# Side-chain replacements in a minibinder against a putative bacterial ABC transporter ATP-binding protein

The target, a putative ABC transporter ATP-binding protein: MSAETIISIENVSKTFFMGDVKVPVLHEINLQIKQGDFVVIVGPSGSGKSTLLNLIGGLDRPTTGKIWFDRPEQQVSSFTDPQLTAYRREHVGFVFQFYNLVPTLTATENVQIASELSQEGMDPAGALELVGLEHRVEHFPSQMSGGEQQRVAIARAIAKNPRLLLCDEPTGALDLSTGRSILGVLHKLNQELGKTVVLITHNSAISEMATRTVHIGSGTIASMTENEHPISPEEISW

The starting 68-residue minibinder: SSERLRFLQFLFGDLTNYAIEKTKSPDKKKKFIKLRDEFEDMLENNPPEDKPETLAQLYEKLVDVINE

In silico complex, binder last:
């Protein structure tokens, strides 16, 4: 059964300008992401994977090429700043390696700021329950483990009911056991809530849980592989 | 570190703009506008790279207004 394409990346290149210096980072990227996919993008440091994720998420713009959300409905690559704000607000949740929680806010308050971005946002307590943190609602980030902080960050990301969950090295700061647990949460959100997940990492072992693996190197896609039999995170061979 | 602060800056801007659009309380609306003005002043004159605690304090005020 084929799923609808949610993101279409058409001949996308990205170059940064650092004064007089051009720094090309992405070169003619072509990639389609289907609704309900769990896509793992694997590449070394400097491969362009974070840049690609930021383009998909509307945190940056391509230099050339086109990015579509629900083609042909929304060409994200041509959006004005207010249109990008609406795109991020309505459709995109972010999860980062170092959590990016607001340190002066409790777990509930960190989730609340995202749930307030959407009329269809879920109750912060409900989002925290989905990630197994119903008992930590009043804690500040400094009172929480890295795994707990990442669960709050995931709850914040899903609280506005986004269609895309974009994860940048979500286990990179975690030990192996905690990292498996976080991947388990993401897997549950993909399987049970039908969230489309795009996860970038340098750790190729994570690709075993993916429905599709994309290898990126030196700003280009080196290969794409469909996985007919993704395994659960607990079974990943490290 | 600048990538981390950029996300939180986008989020604050997105949230205050949405709150200003949707709030029905004239008093709350004035407070959200004042916070947005403080945020824009911070970005222009005292960017978070230099004083990251300023953005965190703005978030604390924002949540206080939301919960009024």
């Amino acid at each position: 059964m084929s799923a609808e394409t949610i993101i279409s990346i058409e001949n996308v290149s990205k170059t940064f300008f650092m004064g007089d210096v051009k720094v090309p980072v992405l070169h003619e990227i072509n990639l389609q992401i289907k609704q309900g996919d769990f896509v793992v993008i694997v590449g070394p440091s400097g491969s362009g994977k974070s840049t690609l994720l930021n383009l998909i998420g509307g945190l940056d713009r391509p230099t050339t090429g086109k990015i579509w959300f629900d083609r042909p409905e929304q060409q994200v690559s041509s959006f004005t700043d207010p249109q990008l704000t609406a795109y991020r607000r309505e459709h995109v949740g972010f999860v980062f390696q170092f959590y990016n929680l607001v340190p002066t806010l409790t777990a509930t308050e960190n989730v609340q700021i995202a749930s307030e971005l959407s009329q269809e946002g879920m109750d912060p307590a409900g989002a925290l329950e989905l990630v197994g943190l119903e008992h930590r609602v009043e804690h500040f980030p400094s009172q929480m483990s890295g795994g707990e902080q990442q669960r709050v960050a995931i709850a914040r990301a899903i609280a506005k009911n986004p269609r895309l969950l974009l994860c940048d090295e979500p286990t990179g700061a975690l030990d192996l056991s905690t990292g498996r647990s976080i991947l388990g949460v993401l897997h549950k959100l993909n399987q049970e809530l039908g969230k489309t997940v795009v996860l970038i990492t340098h750790n190729s072992a994570i690709s075993e849980m993916a429905t599709r693996t994309v290898h990126i190197g030196s700003g280009t896609i080196a290969s794409m592989t469909e996985n007919e039999h993704p395994i659960s995170p607990e079974e990943i061979s490290w | 570190s600048s990538e981390r602060l950029r996300f939180l800056q986008f989020l604050f801007g997105d949230l205050t703009n949405y709150a200003i659009e949707k709030t029905k309380s004239p008093d709350k609306k004035k407070k959200f506008i004042k916070l947005r003005d403080e945020f824009e002043d911070m970005l222009e004159n005292n960017p978070p790279e230099d004083k990251p605690e300023t953005l965190a304090q703005l978030y604390e005020k924002l949540v206080d207004v939301i919960n009024e």

The target site combines hydrophobic residues (Leu59, Phe94, Phe96, Val102, Leu105, Ile113, Leu117) with charged ones (Arg88, Arg89, Glu109, Glu116). The binder meets it with helices 1 and 3. All structures and binding effects here are computed rather than measured, so treat them as plausible guesses.

Each round modifies the running best, which is initially the starting design.

## Round 1: L5M

Under the L5M variant, interaction with the target is predicted to be favoured. Neither leucine nor methionine makes a lasting target contact from this helix 1 position, so the contacts do not explain the gain. L5M is carried forward.

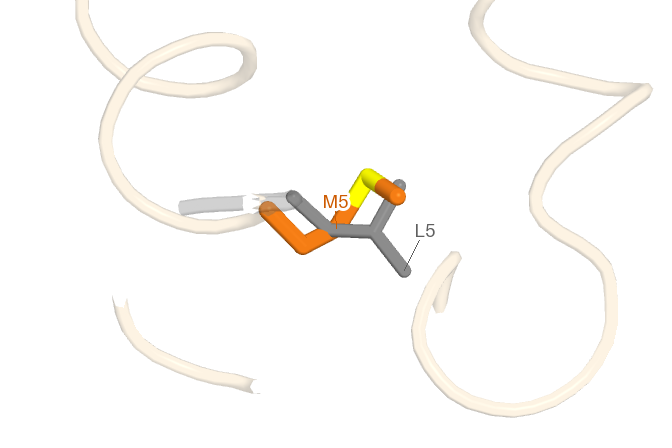
L5M, with no target residue near enough to draw; close-ups show the old side chain in gray, the new one in orange and target residues in blue. Only one of the repeated predictions is pictured each time, with dashes for its possible hydrogen bonds; the text counts only contacts that most of the models share.

## Round 2: E60Y

The modelled interaction made by the E60Y variant loses a great deal of strength against the running best. Binder Glu60, in helix 3, rests against target Thr104. Tyrosine instead lies on target Leu105 and Glu109 and hydrogen-bonds to the latter.

Contacts also shift elsewhere: binder Ala56 leaves target Pro103, binder Arg4 and Leu8 lose contacts with target Asn100, and binder Glu3 and Phe12 gain new ones. Accommodating the rigid ring may disturb the overall fit. Glu60 stays.

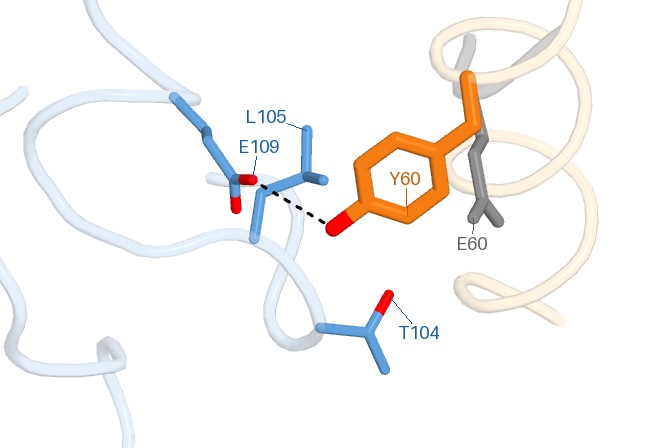
E60Y near target Thr104, Leu105 and Glu109, with the old binder overlaid on the new pose.

## Round 3: L15W

Predicted binding to the target after L15W is sharply reduced. Binder Leu15, in helix 1, nestles against target Ile113, Glu116 and Leu117. The tryptophan variant cannot be placed reliably, so its contacts are unknown, but the indole is plausibly too large for this space. Leu15 stays.

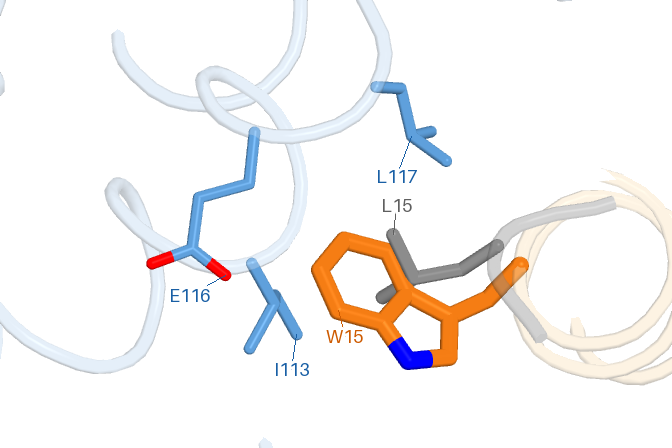
L15W with target Ile113, Glu116 and Leu117.

## Round 4: F7V+D14E+V63F

If F7V+D14E+V63F is made, binding is expected to be much poorer. In helix 1 of the running best, Phe7 contacts target Phe94, Phe96 and Arg156, while Asp14 hydrogen-bonds to target Thr85 and forms a salt bridge with Arg88. In helix 3, Val63 sits against target Leu105 and Glu109.

The variant has no dependable bound arrangement. Lost aromatic packing, a longer acid or crowding could each matter, and this round cannot separate them. None is kept.

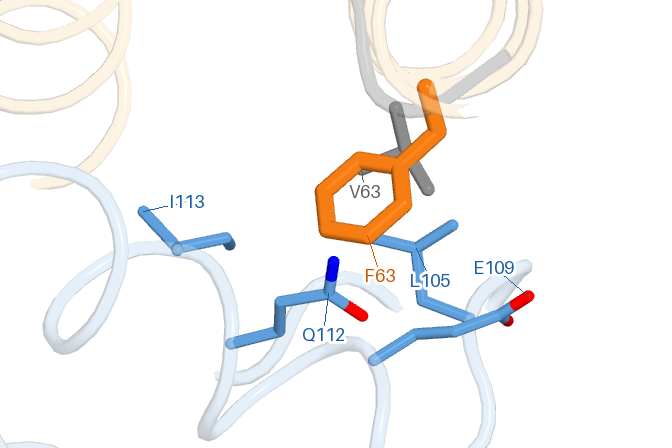
V63F with target Leu105, Glu109, Gln112 and Ile113.

## Round 5: Y18S

Computed binding under Y18S is roughly preserved. Binder Tyr18, in helix 1, lies across target Arg89, Glu116 and Leu117. Serine still touches Arg89 and Leu117 and adds a hydrogen bond to Arg89.

Nearby, binder Ala19 reaches target Leu117 and binder Glu21 pairs with target Arg89. However, binder Lys22 brings a like charge near that arginine, and the binder loses contacts with target Asn100 and Ile113. Gains and losses may cancel, and the running best keeps Tyr18.

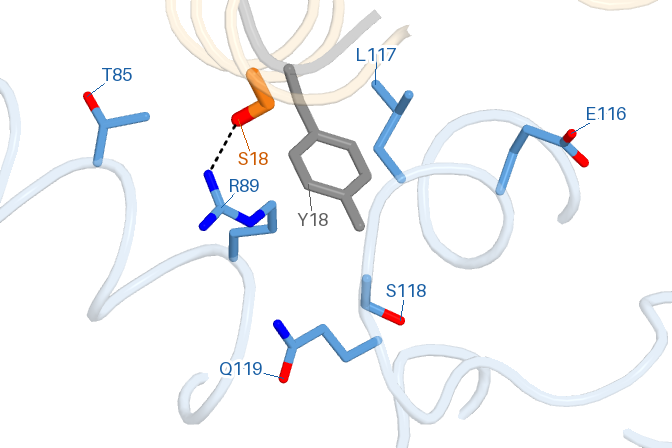
Y18S among target residues including Arg89, Glu116 and Leu117.

## Round 6: L11A

Under the L11A variant, interaction with the target is predicted to be disfavoured. Binder Leu11 reaches from helix 1 to target Ile113, whereas alanine makes no persistent contact. A methyl group is probably too short to cover this hydrophobic spot. Leu11 stays.

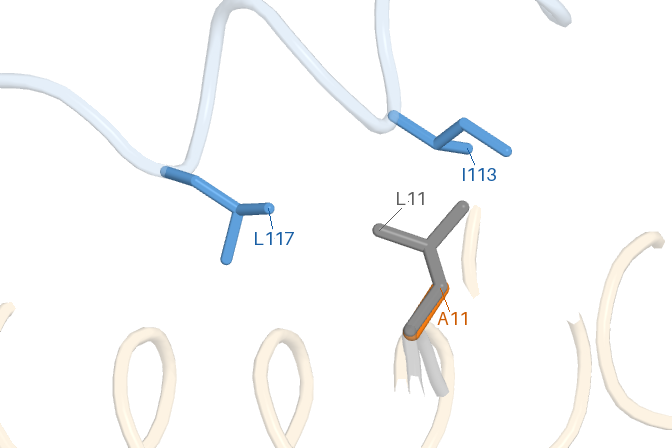
L11A with target Ile113 and Leu117.

## Round 7: E60R

The modelled interaction made by the E60R variant gains strength over the running best. Where binder Glu60 simply leans on target Thr104, arginine hydrogen-bonds to that residue's backbone and forms a salt bridge with target Glu109. Binder Ala56 also settles against Thr104.

The likely benefit is charge complementarity, supplied by a side chain more flexible than the earlier tyrosine. E60R joins L5M in the running best.

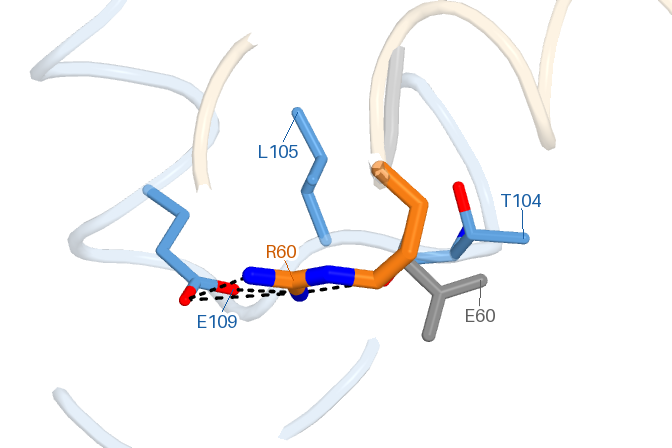
E60R with target Thr104, Leu105 and Glu109.

## Round 8: R6E+F7Q+I66Y

Predicted binding after R6E+F7Q+I66Y is reduced. In helix 1, Glu6 gives up the salt bridge that Arg6 makes with target Asp60. Binder Gln7 retains target Phe96 and hydrogen-bonds to Asn100, but loses the phenylalanine's contacts with Phe94 and Arg156.

In helix 3, Tyr66 touches target Glu116 as Ile66 does, although binder Leu15 no longer reaches that residue. The lost charge pair and aromatic packing are both plausible causes, but neither is isolated. The set is dropped.

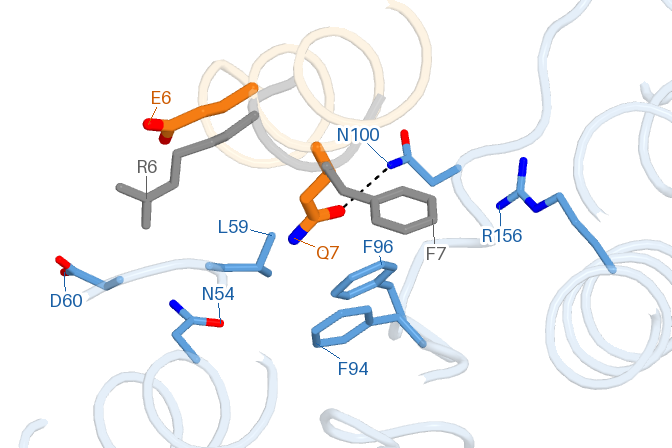
F7Q and R6E among target residues including Asp60, Phe94, Phe96, Asn100 and Arg156.

## Round 9: V63E

If V63E is made, binding is expected to be far poorer. Like valine, binder Glu63 sits against target Leu105 and Glu109, but it puts a negative charge beside the target's carboxylate. Repulsion and the cost of partly burying an acid probably explain the drop. Packing of binder Leu15 and Ala56 against target Glu116 and Thr104, respectively, also disappears. Val63 stays.

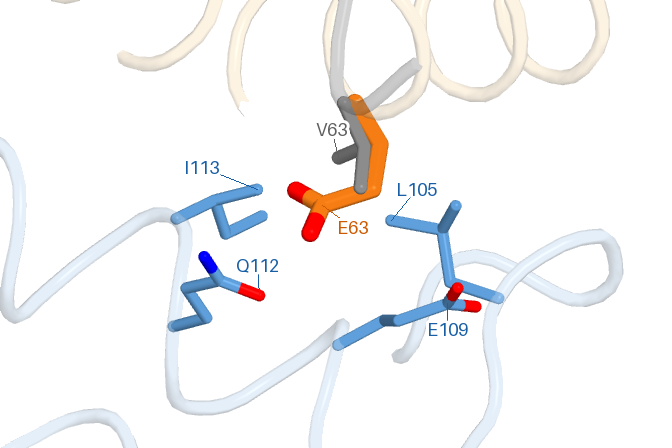
V63E with target Leu105, Glu109, Gln112 and Ile113.

## Round 10: D14Y

Computed binding under D14Y is severely impaired. Binder Tyr14 touches target Thr85, Arg89 and Leu117 and hydrogen-bonds to Arg89, but forfeits the aspartate's hydrogen bond to Thr85 and salt bridge with Arg88.

Binder Leu15 and Tyr18 also lose target Glu116, and Tyr18 loses Leu117. The ring seems both to remove a useful charge pair and to unsettle its neighbours. Asp14 stays.

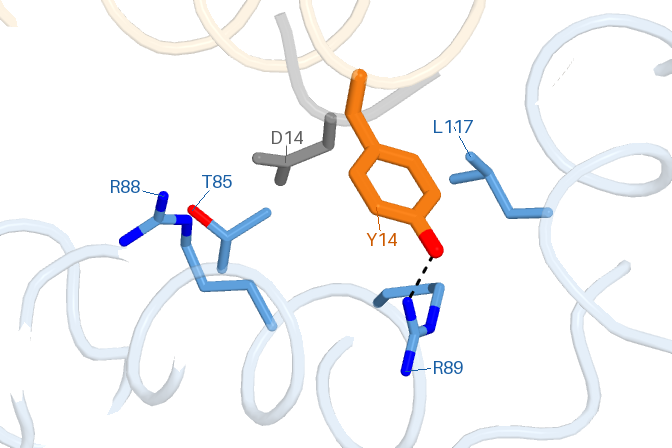
D14Y with target Thr85, Arg88, Arg89 and Leu117.

## Round 11: R4G+M5L+Y59F

Under the R4G+M5L+Y59F variant, interaction with the target is predicted to be favoured. In helix 1, Arg4 contacts target Phe98 and makes a backbone hydrogen bond to Asn100, whereas Gly4 only grazes Asn100. M5L restores the original leucine, still without a lasting contact.

In helix 3, Phe59 keeps the tyrosine's packing with target Val102 and Ile113 but not Leu105, and binder Ala56 stops packing against target Thr104. Shedding a hydroxyl might suit this hydrophobic patch, but the contacts show no clear source of the gain, and no single replacement can take credit. All three are carried forward alongside E60R.

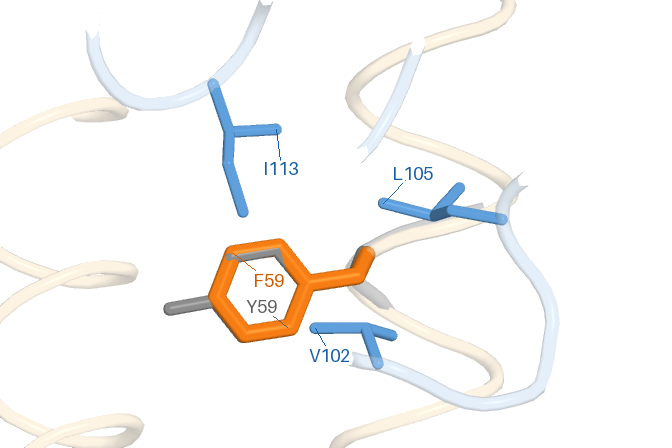
Y59F with target Val102, Leu105 and Ile113.

## Round 12: D14F

The modelled interaction made by the D14F variant loses strength against the running best. Binder Phe14 lies against target Thr85 and Leu117 but cannot reproduce the aspartate's hydrogen bond or salt bridge. Binder Leu11 gains target Leu117, while binder Tyr18 loses target Arg89, Glu116 and Leu117. As with tyrosine, added packing appears a poor trade for the acid. Asp14 stays.

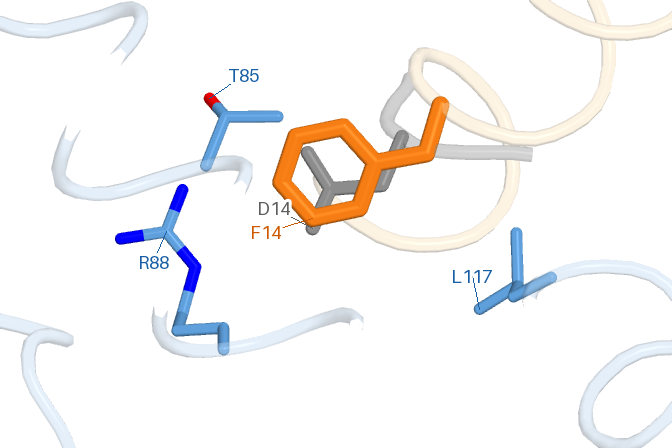
D14F with target Thr85, Arg88 and Leu117.

## Round 13: Q9I+F10L+D14K

Predicted binding after Q9I+F10L+D14K is greatly reduced. All three sit in helix 1, where position 9 has no stable target contact before or after. Binder Phe10 covers target Leu59 and Arg88, while leucine merely brushes Leu59.

Binder Lys14 still touches target Thr85 but faces Arg88 with a like charge, and binder Leu15 and Tyr18 lose target Glu116. Charge reversal is a reasonable suspect, although the other replacements may contribute. None is kept.

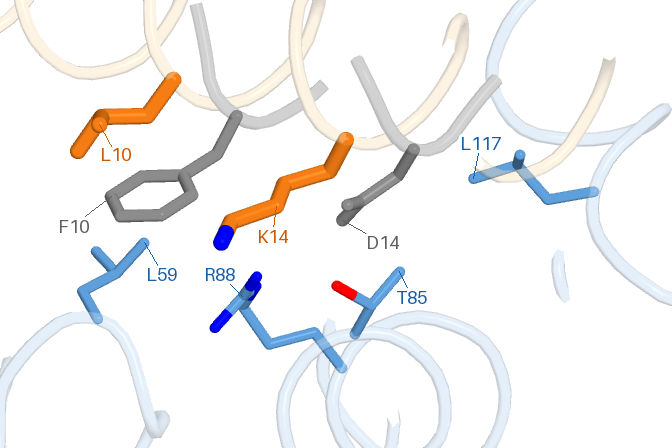
D14K and F10L with target Leu59, Thr85, Arg88 and Leu117.

## Round 14: F10I+D14E+D27V

If F10I+D14E+D27V is made, binding is expected to be comparable. Binder Ile10 only skims target Leu59 and Arg88. Binder Glu14 loses the hydrogen bond to target Thr85 but still touches it and keeps the Arg88 salt bridge. Position 27, in helix 2, remains out of steady contact, and binder Leu8 picks up target Val102.

Retaining the negative charge may be what distinguishes this from D14Y, D14F and the D14K combination. It also hints that D14E alone does not account for round 4. The running best is unchanged.

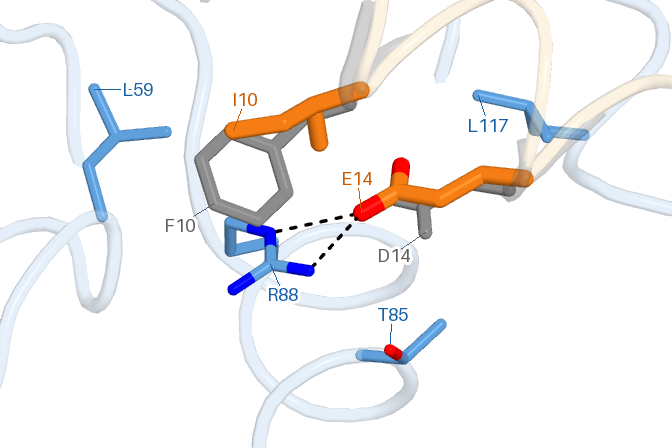
D14E and F10I with target Leu59, Thr85, Arg88 and Leu117.

## Round 15: F10I+N17K+R60K

Computed binding under F10I+N17K+R60K is essentially preserved. Here binder Ile10 holds the phenylalanine's contacts with target Leu59 and Arg88. Further along helix 1, Lys17 just reaches target Thr85, where Asn17 has no regular partner.

Binder Lys60 loses the arginine's hydrogen bond to the target Thr104 backbone, but touches Leu105 and keeps the Glu109 salt bridge. Binder Ala56 regains its packing with Thr104. Conserved hydrophobicity and charge probably explain the tie, and the set is not adopted.

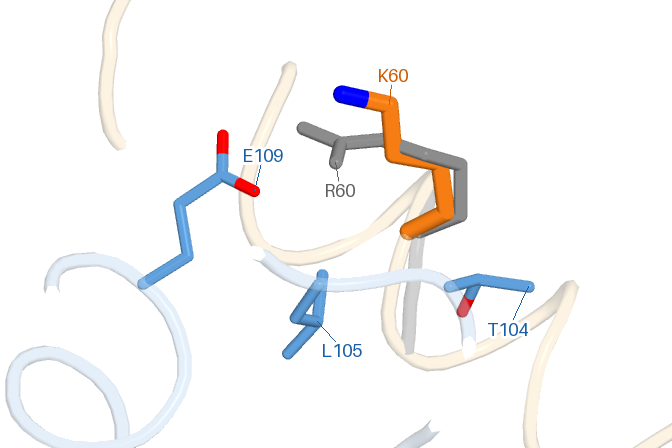
R60K with target Thr104, Leu105 and Glu109.

## Round 16: Y18V

Under the Y18V variant, interaction with the target is predicted to be largely unaffected. Binder Val18 keeps contact with target Arg89 but not Glu116 or Leu117, and binder Leu11 now reaches Leu117. Together with Y18S, this suggests that the ring is dispensable, perhaps because neighbours compensate. Tyr18 stays.

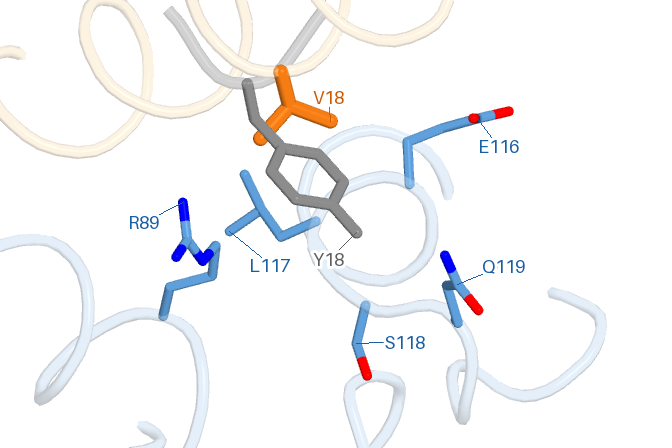
Y18V among target residues including Arg89, Glu116 and Leu117.

## What the target wants from a binder

The overall best is the round 11 design, which differs from the start by R4G+Y59F+E60R. It is predicted to bind far better than the start, with a confidently modelled interface.

Its sequence: SSEGLRFLQFLFGDLTNYAIEKTKSPDKKKKFIKLRDEFEDMLENNPPEDKPETLAQLFRKLVDVINE

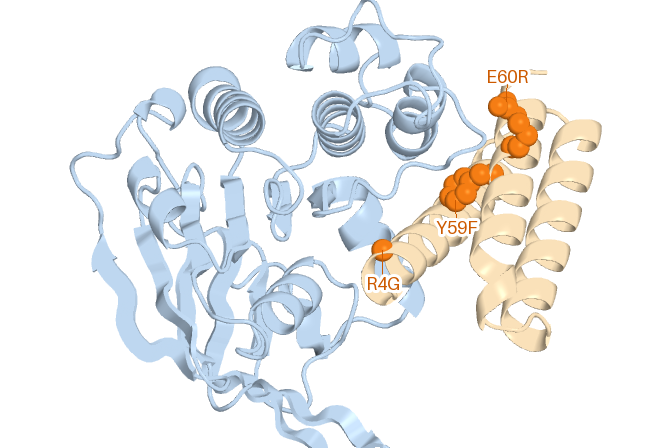
The whole final complex, with the target in pale blue, the binder in pale orange and side chains that differ from the start as orange spheres.

On binder helix 1, the predictions favour an acid at position 14 facing target Arg88, and leucines at 11 and 15 against target Ile113. Binder Phe7, against target Phe94 and Phe96, looks worth keeping, although it is only replaced in combinations. Position 18 accepts serine or valine, and position 10 accepts isoleucine in the combinations tried.

On helix 3, they favour a flexible positive side chain at 60 to pair with target Glu109, valine at 63 against target Leu105, and an aromatic ring at 59 over target Val102 and Ile113, where only tyrosine and phenylalanine are compared.

They argue against alanine at binder position 11, bulky rings at 14, 15 or 60, and like charges beside target Arg88 or Glu109.